Scientist: The target is 6-carboxy-5,6,7,8-tetrahydropterin synthase from Alphaproteobacteria: MTDVFEITKQFTFEAAHYFPNMPEGHIYRKIHGHSFVVEVTFYGKKTKDNQWVADFDELSNSLKEIKKKLDHKCINDIKEIGLPSLENIALWIAKQIKKNYTNVRSIKLSRPSCGESCVYNIS

The starting design is a 64-residue minibinder: GIDYDAMTEDDLSAEILELLRQNREVDAALERASGRERARLEARLERLSQRFRAVIRAQEAVRR

The predicted pose of the binder on its target:
């Protein structure tokens, strides 16, 4: 039995969003922004050649492409996300990562200033 | 610089919309840019990024 590891790469982005379905006067109806922290967890065995689950530099480069689509944007403009809840954003991020990686275990999306987070556990 | 801590919530939301507008302009220009022009646009994106973070921090402080 070979050991299995989880490794995590983190990136941050700042973005705006709003919930047009909320009643008039609700604070979420107006556009507002947050700083977000994304923690992407991968899993696997160590490779023989490099003794790691994955090359963190390659992961960093892949995640930068996802960051570019989110950072300094209005999240509502990404129609695939739908209503821009933490859950829907995390689902969309997972979908982007899965284009190139099969070994994604989870996405944690946080708004630290609000003390709020969502973990999407990928089965 | 702009004192975002003195702004109302409505002013901060309007500022977010303006920063998003400027970001779209720079992104569009980057599609055509190379060399020194690209470097200047990337520097402008970095400054917009810093302003965006500042506005967001001010909004978060108001909501506490």
């Amino acid at each position: 039995m070979t050991d299995v590891f989880e490794i995590t790469k983190q990136f941050t982005f700042e973005a705006a969003h709003y919930f047009p379905n909320m009643p008039e006067g609700h604070i979420y109806r107006k556009i507002h922004g947050h700083s977000f922290v994304v923690e992407v967890t991968f899993y696997g065995k160590k490779t023989k050649d490099n003794q790691w689950v994955a090359d963190f530099d390659e992961l960093s480069n892949s995640l930068k492409e996802i960051k570019k689509k989110l950072d300094h944007k209005c999240i509502n403009d990404i129609k695939e996300i739908g209503l821009p809840s933490l859950e829907n954003i995390a689902l969309w991020i997972a979908k982007q990562i899965k284009k190139n990686y099969t070994n994604v275990r989870s996405i944690k999306l946080s708004r630290p200033s609000c003390g709020e987070s969502c973990v999407y556990n990928i089965s | 610089g702009i004192d975002y801590d003195a702004m109302t919530e409505d002013d901060l939301s309007a500022e977010i919309l303006e920063l998003l507008r400027q970001n779209r302009e720079v992104d569009a220009a980057l599609e055509r840019a190379s060399g020194r022009e690209r470097a200047r646009l990337e520097a402008r994106l970095e400054r917009l990024s810093q302003r965006f973070r500042a506005v967001i921090r001010a909004q978060e402080a108001v909501r506490r």

Where do they meet?

Colleague: The binder's two helices lie across the target's strand residues E14 to A16 and H32 to S35, and its loop residues K30, I31 and D71 to C74. Target helices contribute I27, Y28, S113 and C114. All structures and outcomes here come from computation, not experiment.

Scientist: In the model, does D10R in helix 1 tighten or loosen the complex?

Colleague: Neither; the modelled complex is about as tight. Binder D10 forms a salt bridge with target K30, while arginine, positive like the lysine, finds no lasting partner. That bridge seems dispensable. The starting design remains the parent, meaning the best design so far, on which each mutant is built and against which it is judged.

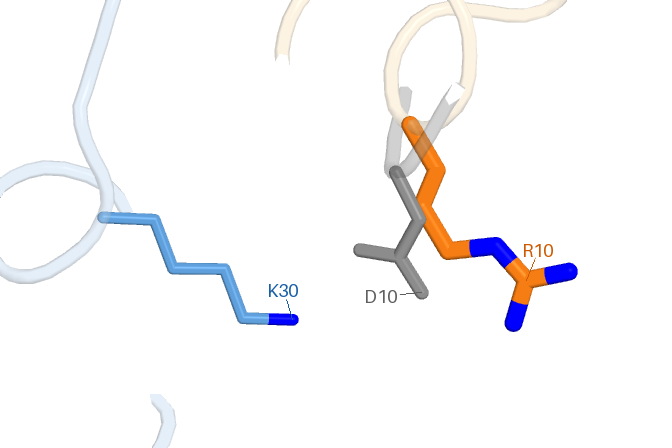
D10R beside target K30, with the old side chain gray, the new one orange and target residues blue. In every panel, a dashed line is a polar contact in that particular model; the description keeps to bonds found in a majority of the models.

Scientist: Give me a call on R53Y in helix 2: keep, cut, or indifferent?

Colleague: Indifferent; predicted binding is flat, so the parent stays. Arginine both rests against target E14 and pairs with its charge. Tyrosine preserves only the packing, which suggests the charge pair adds little.

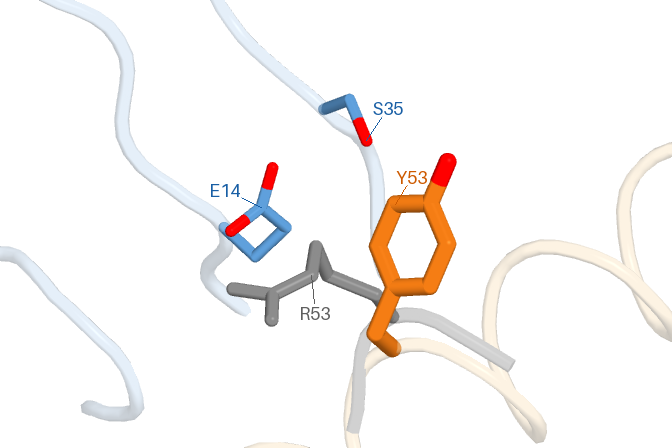
R53Y with target E14 and S35.

Scientist: What is the expected affinity change for F52L, also in helix 2?

Colleague: None to speak of is predicted. Phenylalanine touches target E14, A15 and H72, whereas leucine reaches only H72. A smaller hydrophobic side chain apparently suffices, though the parent retains F52.

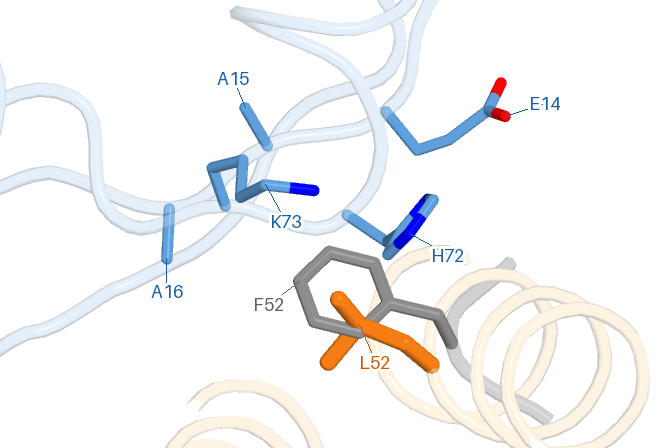
F52L with target E14, A15 and H72.

Scientist: Tighter or looser binding after L20Q in helix 1 together with R53K?

Colleague: Neither, really, in the prediction, and the pair is not adopted. Glutamine keeps leucine's packing against target K73 and C74 and adds hydrogen bonds to the backbone of H72 and C74. Lysine still lies against target E14 but lacks the salt bridge. The replacements could each be neutral, or they could cancel.

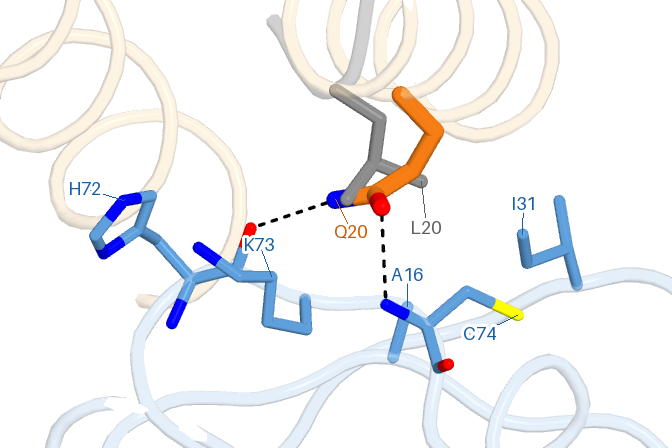
L20Q with target H72, K73 and C74.

Scientist: Does the mutant with F52P and Q59F lose or gain affinity relative to the parent?

Colleague: It loses a great deal of predicted affinity and is dropped. In the parent, F52 covers target E14, A15 and H72, while Q59 touches target H32 and hydrogen-bonds to the G33 backbone. The mutant cannot be placed reliably, so its contacts are unknown. Proline lacks the backbone NH that a helix needs and may disrupt helix 2, but Q59F could contribute too.

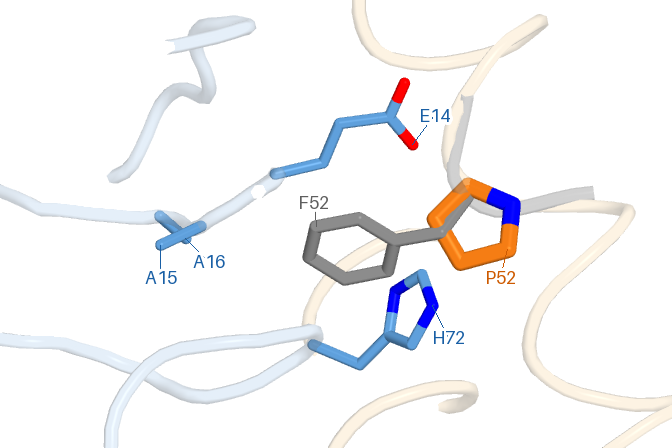
F52P with target E14, A15 and H72.

Scientist: Does E60Q, late in helix 2, tighten or loosen the modelled complex?

Colleague: Neither; computed binding holds level, and E60 stays. Glutamate hydrogen-bonds to the target's S35 backbone and to S113, against which it also packs. Glutamine retains just the S113 bond, and binder S49 loses its bond to target H72. The negative charge does not appear essential.

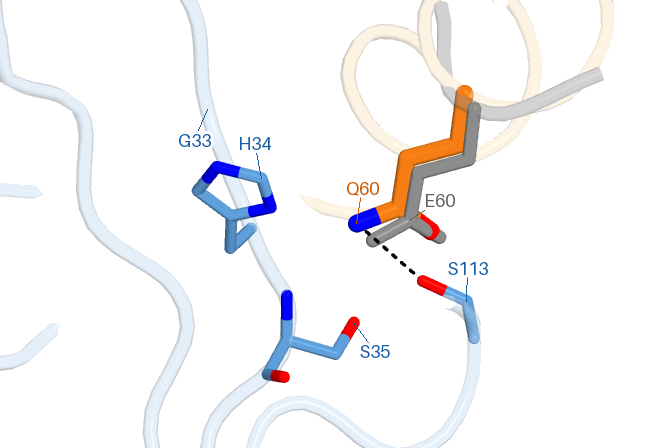
E60Q with target S35 and S113.

Scientist: Keep, cut, or indifferent on R24E with I56F?

Colleague: Keep; predicted binding improves greatly, and this becomes the parent. In helix 2, isoleucine contacts target E14, G33 and H34, and phenylalanine extends that patch to A15 and A16. Its broad ring plausibly fits over these strands because alanine and glycine leave room. In helix 1, R24E gives up a salt bridge to target D77 without finding another steady partner.

Elsewhere, binder N23 gains packing and a hydrogen bond with target H72, and binder Q59 bonds to the target's I31 backbone. Binder S49 and F52 stop packing against target H72 and A15, respectively. This mutant alone cannot divide the credit between its replacements.

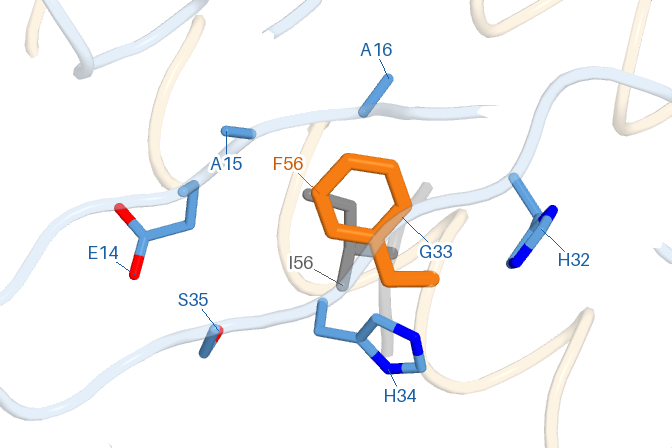
I56F with target E14, A15, A16, G33 and H34.

Scientist: What affinity change is expected for D10E?

Colleague: Essentially none is expected, so D10 remains. The longer acid makes the same salt bridge with target K30. Given the arginine result as well, this position looks tolerant.

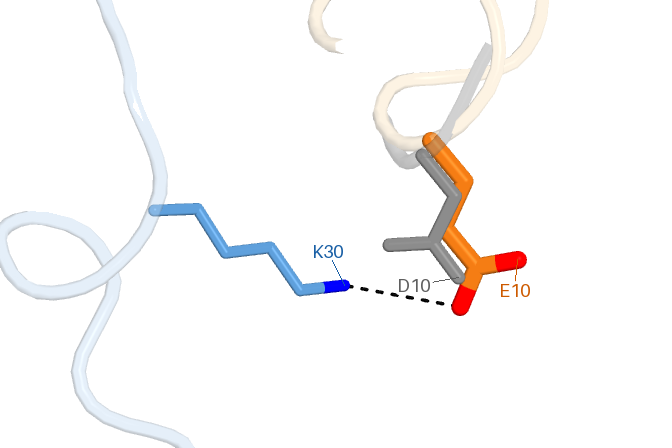
D10E with target K30.

Scientist: Tighter or looser after L20Y plus L45F?

Colleague: Much looser in the model, so both leucines stay. Tyrosine 20 keeps the contacts with target K73 and C74, spreads onto A16, I31 and H72, and hydrogen-bonds to the backbone of A16 and K73. In helix 2, phenylalanine 45 settles against target H72, which leucine only grazes. Binder F52 loses touch with target E14, but the contacts do not readily explain so large a drop. More contacts need not mean a better fit.

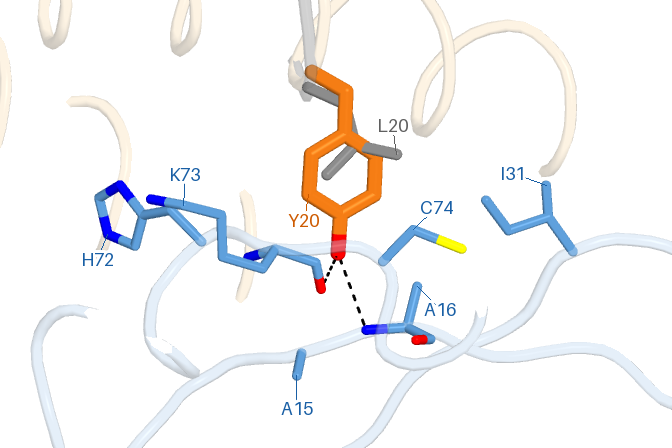
L20Y with target A16, I31, H72, K73 and C74.

Scientist: Can you tell me whether E9D in helix 1 loses or gains affinity?

Colleague: It gains predicted affinity and joins the parent. Glutamate has no stable contact with the target, whereas aspartate forms a salt bridge with target K30. The charge is the same, so the shorter side chain probably positions it better. The gain comes despite binder Q59 losing its bond to the target's I31 backbone.

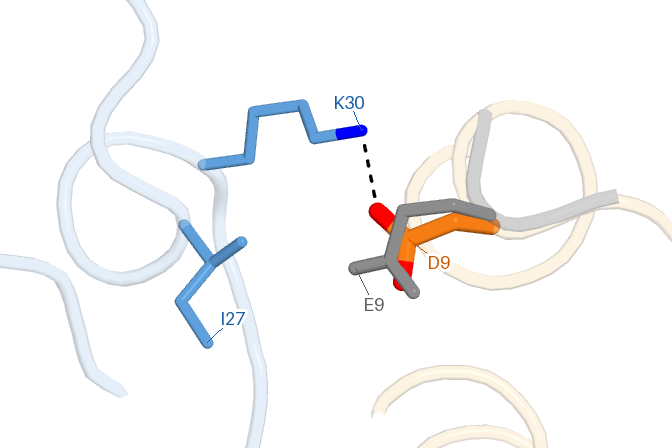
E9D with target I27 and K30.

Scientist: Does N23L in helix 1 tighten or loosen the complex?

Colleague: Neither, as modelled, and N23 is retained. Leucine lies against target H72 as asparagine does, but cannot hydrogen-bond to it. Binder F52 regains target A15, while binder F56 loses target A16. Packing may be enough at position 23.

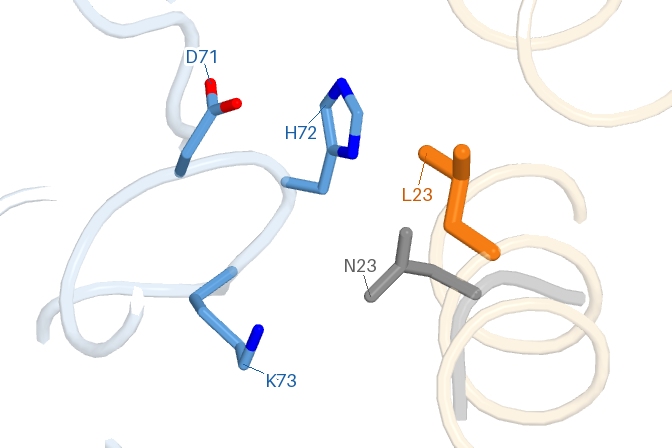
N23L with target D71, H72 and K73.

Scientist: What is your call on F56I?

Colleague: Cut; predicted binding worsens sharply. Isoleucine still meets target E14, G33 and H34 but no longer reaches A15 and A16. Binder F52 picks up target A15 and binder Q59 bonds to the target's G33 backbone, without making up the difference. Because E24 stays in the binder, this reversal isolates position 56 and supports the ring as a major contributor to the earlier gain.

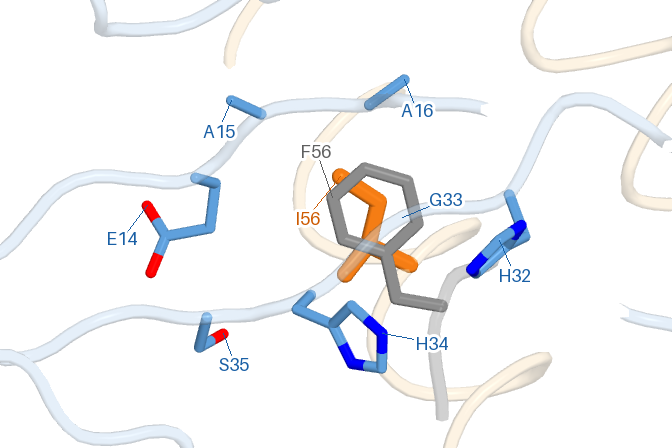
F56I with target E14, A15, A16, G33 and H34.

Scientist: What is the expected affinity change for F52Y with R63F?

Colleague: A large predicted decrease, so the parent stands. Tyrosine 52 touches target E14 and H72 just as phenylalanine does. Near the end of helix 2, R63 lies along target I27 and H32 and hydrogen-bonds to the I27 backbone, whereas phenylalanine merely brushes I27. Binder F56 also loses target A16, and binder E60 its bond to target H34, although binder Q59 gains bonds to the target backbone at I31 and G33. Losing arginine's reach and hydrogen bonding is a plausible cause, but the added hydroxyl at 52 cannot be excluded.

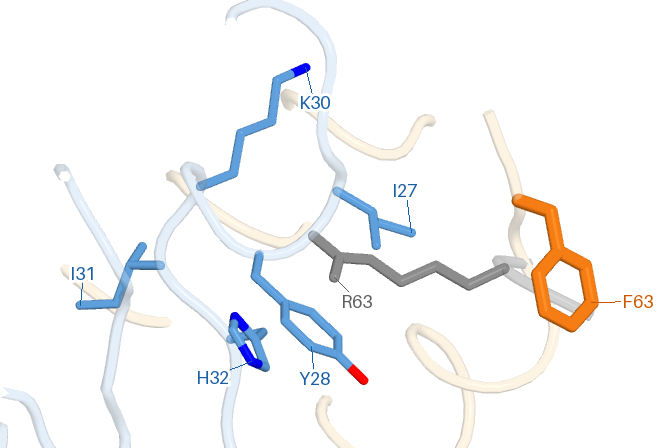
R63F with target I27 and H32.

Scientist: Tighter or looser binding after D27W in helix 1?

Colleague: Far looser, by prediction, and it is discarded. Aspartate pairs with the positive charge of target K73, while the bulky, neutral tryptophan hardly meets it. Binder N23 gains a bond to the target's H72 backbone, which evidently does not compensate. The lost salt bridge, the added bulk or both may be responsible.

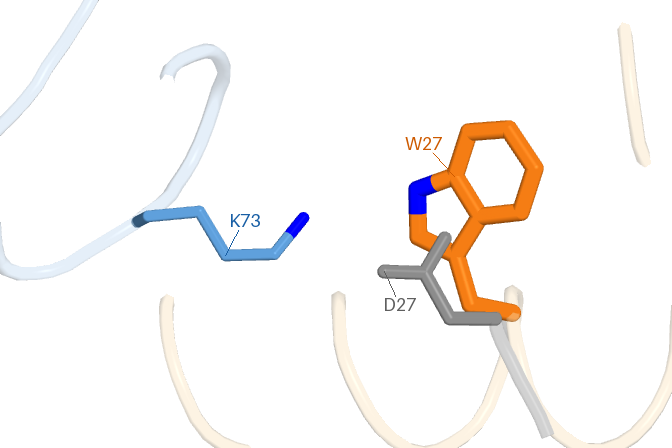
D27W with target K73.

Scientist: Does S49A in helix 2 lose or gain affinity against the parent?

Colleague: Neither gain nor loss is predicted, so S49 stays. Removing the hydroxyl removes a hydrogen bond to target H72, leaving only a glancing contact. Binder N23 also loses its bond to that histidine, and binder F52 its packing with target E14. These interactions seem to matter little here.

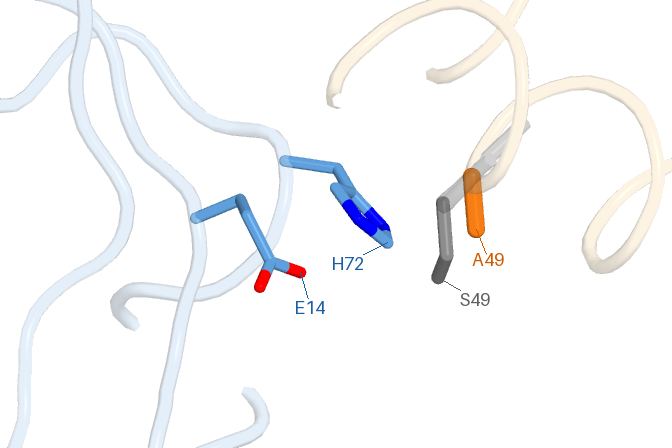
S49A with target E14 and H72.

Scientist: In the model, does L45Y tighten or loosen the complex?

Colleague: It tightens the modelled complex and is carried forward. Where leucine scarcely reaches target H72, tyrosine rests against it and hydrogen-bonds to target D71. Binder N23 also gains a bond to the target's H72 backbone. A ring tipped with a hydroxyl seems well suited to a loop that presents a histidine beside an acid.

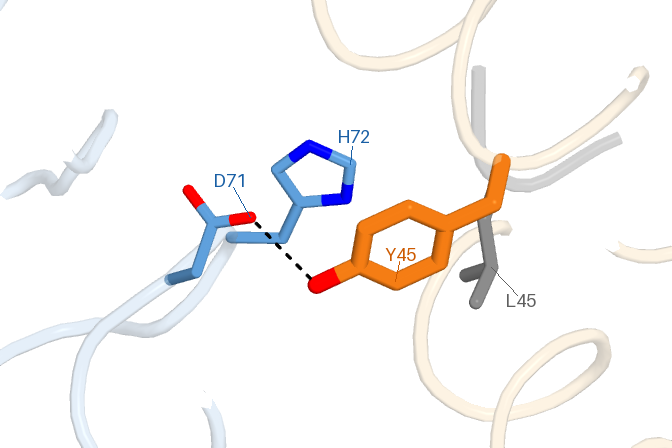
L45Y with target D71 and H72.

Scientist: Keep, cut, or indifferent on R53L with E60N?

Colleague: Cut; computed binding worsens. Leucine keeps the packing against target E14 without the salt bridge. Asparagine, shorter than glutamate, loses the hydrogen bonds to target H34 and S113 and only skims them and G33. Binder S49 loses a backbone hydrogen bond with target H72 and binder F52 loses target E14, while binder Q59 regains the target's I31 backbone. Earlier mutants tolerate losing the bridge at 53, which points toward position 60, but they have a different parent and neither replacement is isolated here.

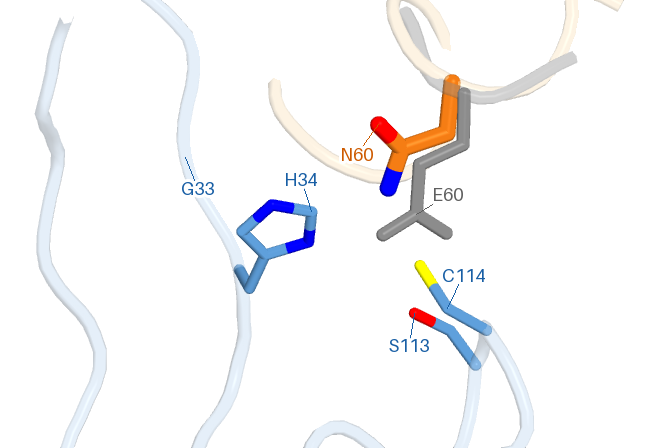
E60N with target G33, H34 and S113.

Scientist: What change in affinity is expected for Y45Q?

Colleague: A decrease is expected, so tyrosine stays. Glutamine makes no bond to target D71 and has little contact with H72, and binder S49 loses its backbone hydrogen bond with that histidine. Polarity alone apparently cannot replace the ring's reach and flat surface.

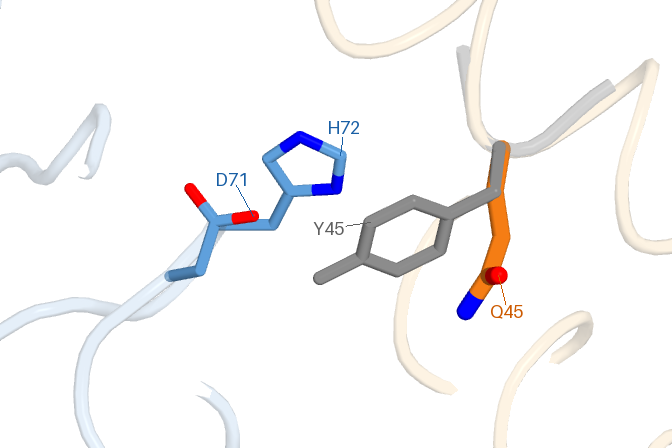
Y45Q with target D71 and H72.

Scientist: Tighter or looser after L20S with Y45F?

Colleague: Much looser in the prediction, and neither is kept. No dependable bound arrangement emerges, so only the chemistry can guide us. Serine lacks the hydrophobic bulk that L20 sets against target K73 and C74, and phenylalanine lacks the hydroxyl that Y45 offers target D71. Both mutants carrying F45 also change position 20, so the effects cannot be separated.

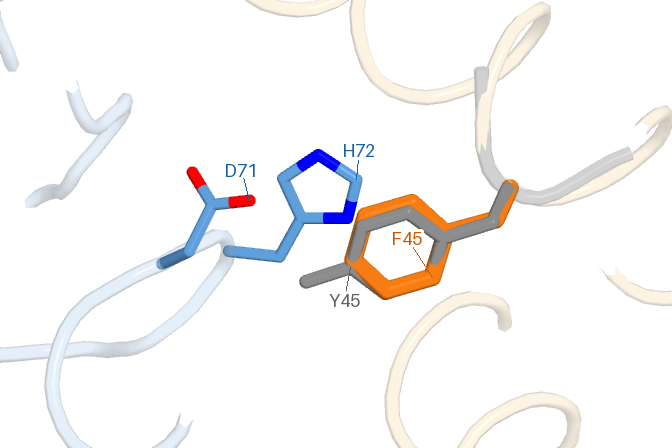
Y45F with target D71 and H72, the mutant laid onto the parent's pose.

Scientist: Which design is best overall?

Colleague: The one carrying E9D, R24E, L45Y and I56F. It is predicted to bind far better than the start, with a confidently modelled interface: GIDYDAMTDDDLSAEILELLRQNEEVDAALERASGRERARLEARYERLSQRFRAVFRAQEAVRR

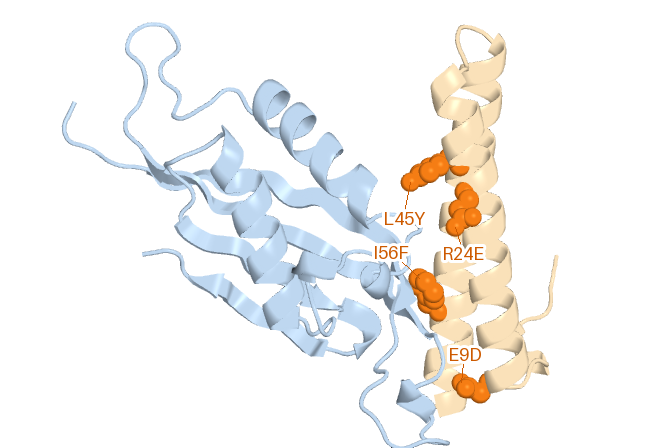
The whole final complex, with the target pale blue, the binder pale orange and side chains that differ from the start as orange spheres.

Scientist: So what does this target want from a binder?

Colleague: The predictions favor two aromatic residues on helix 2: phenylalanine at 56, across the target strands at E14 to A16, G33 and H34, and tyrosine at 45, against target D71 and H72. On helix 1 they favor aspartates at 9 and 27, facing target K30 and K73. Binder E24 comes along with F56, with no evidence of a benefit of its own.

They also favor keeping binder L20 against the target's K73 and C74, a long polar side chain at 60 near target S113, and arginine at 63 beside target I27, though the losses there all come from paired replacements. Binder S13, I16 and L17 contact target I31 but are never varied. Positions 10, 23, 49, 52 and 53 each tolerate at least one replacement.

Scientist: And what should a designer avoid?

Colleague: The predictions disfavor isoleucine at 56, glutamine at 45 and tryptophan at 27. Less certainly, they argue against proline within helix 2, tyrosine or serine at 20, asparagine at 60 and phenylalanine at 63. They favor side chains whose length and shape suit the local surface, and extra contacts alone do not ensure tighter predicted binding.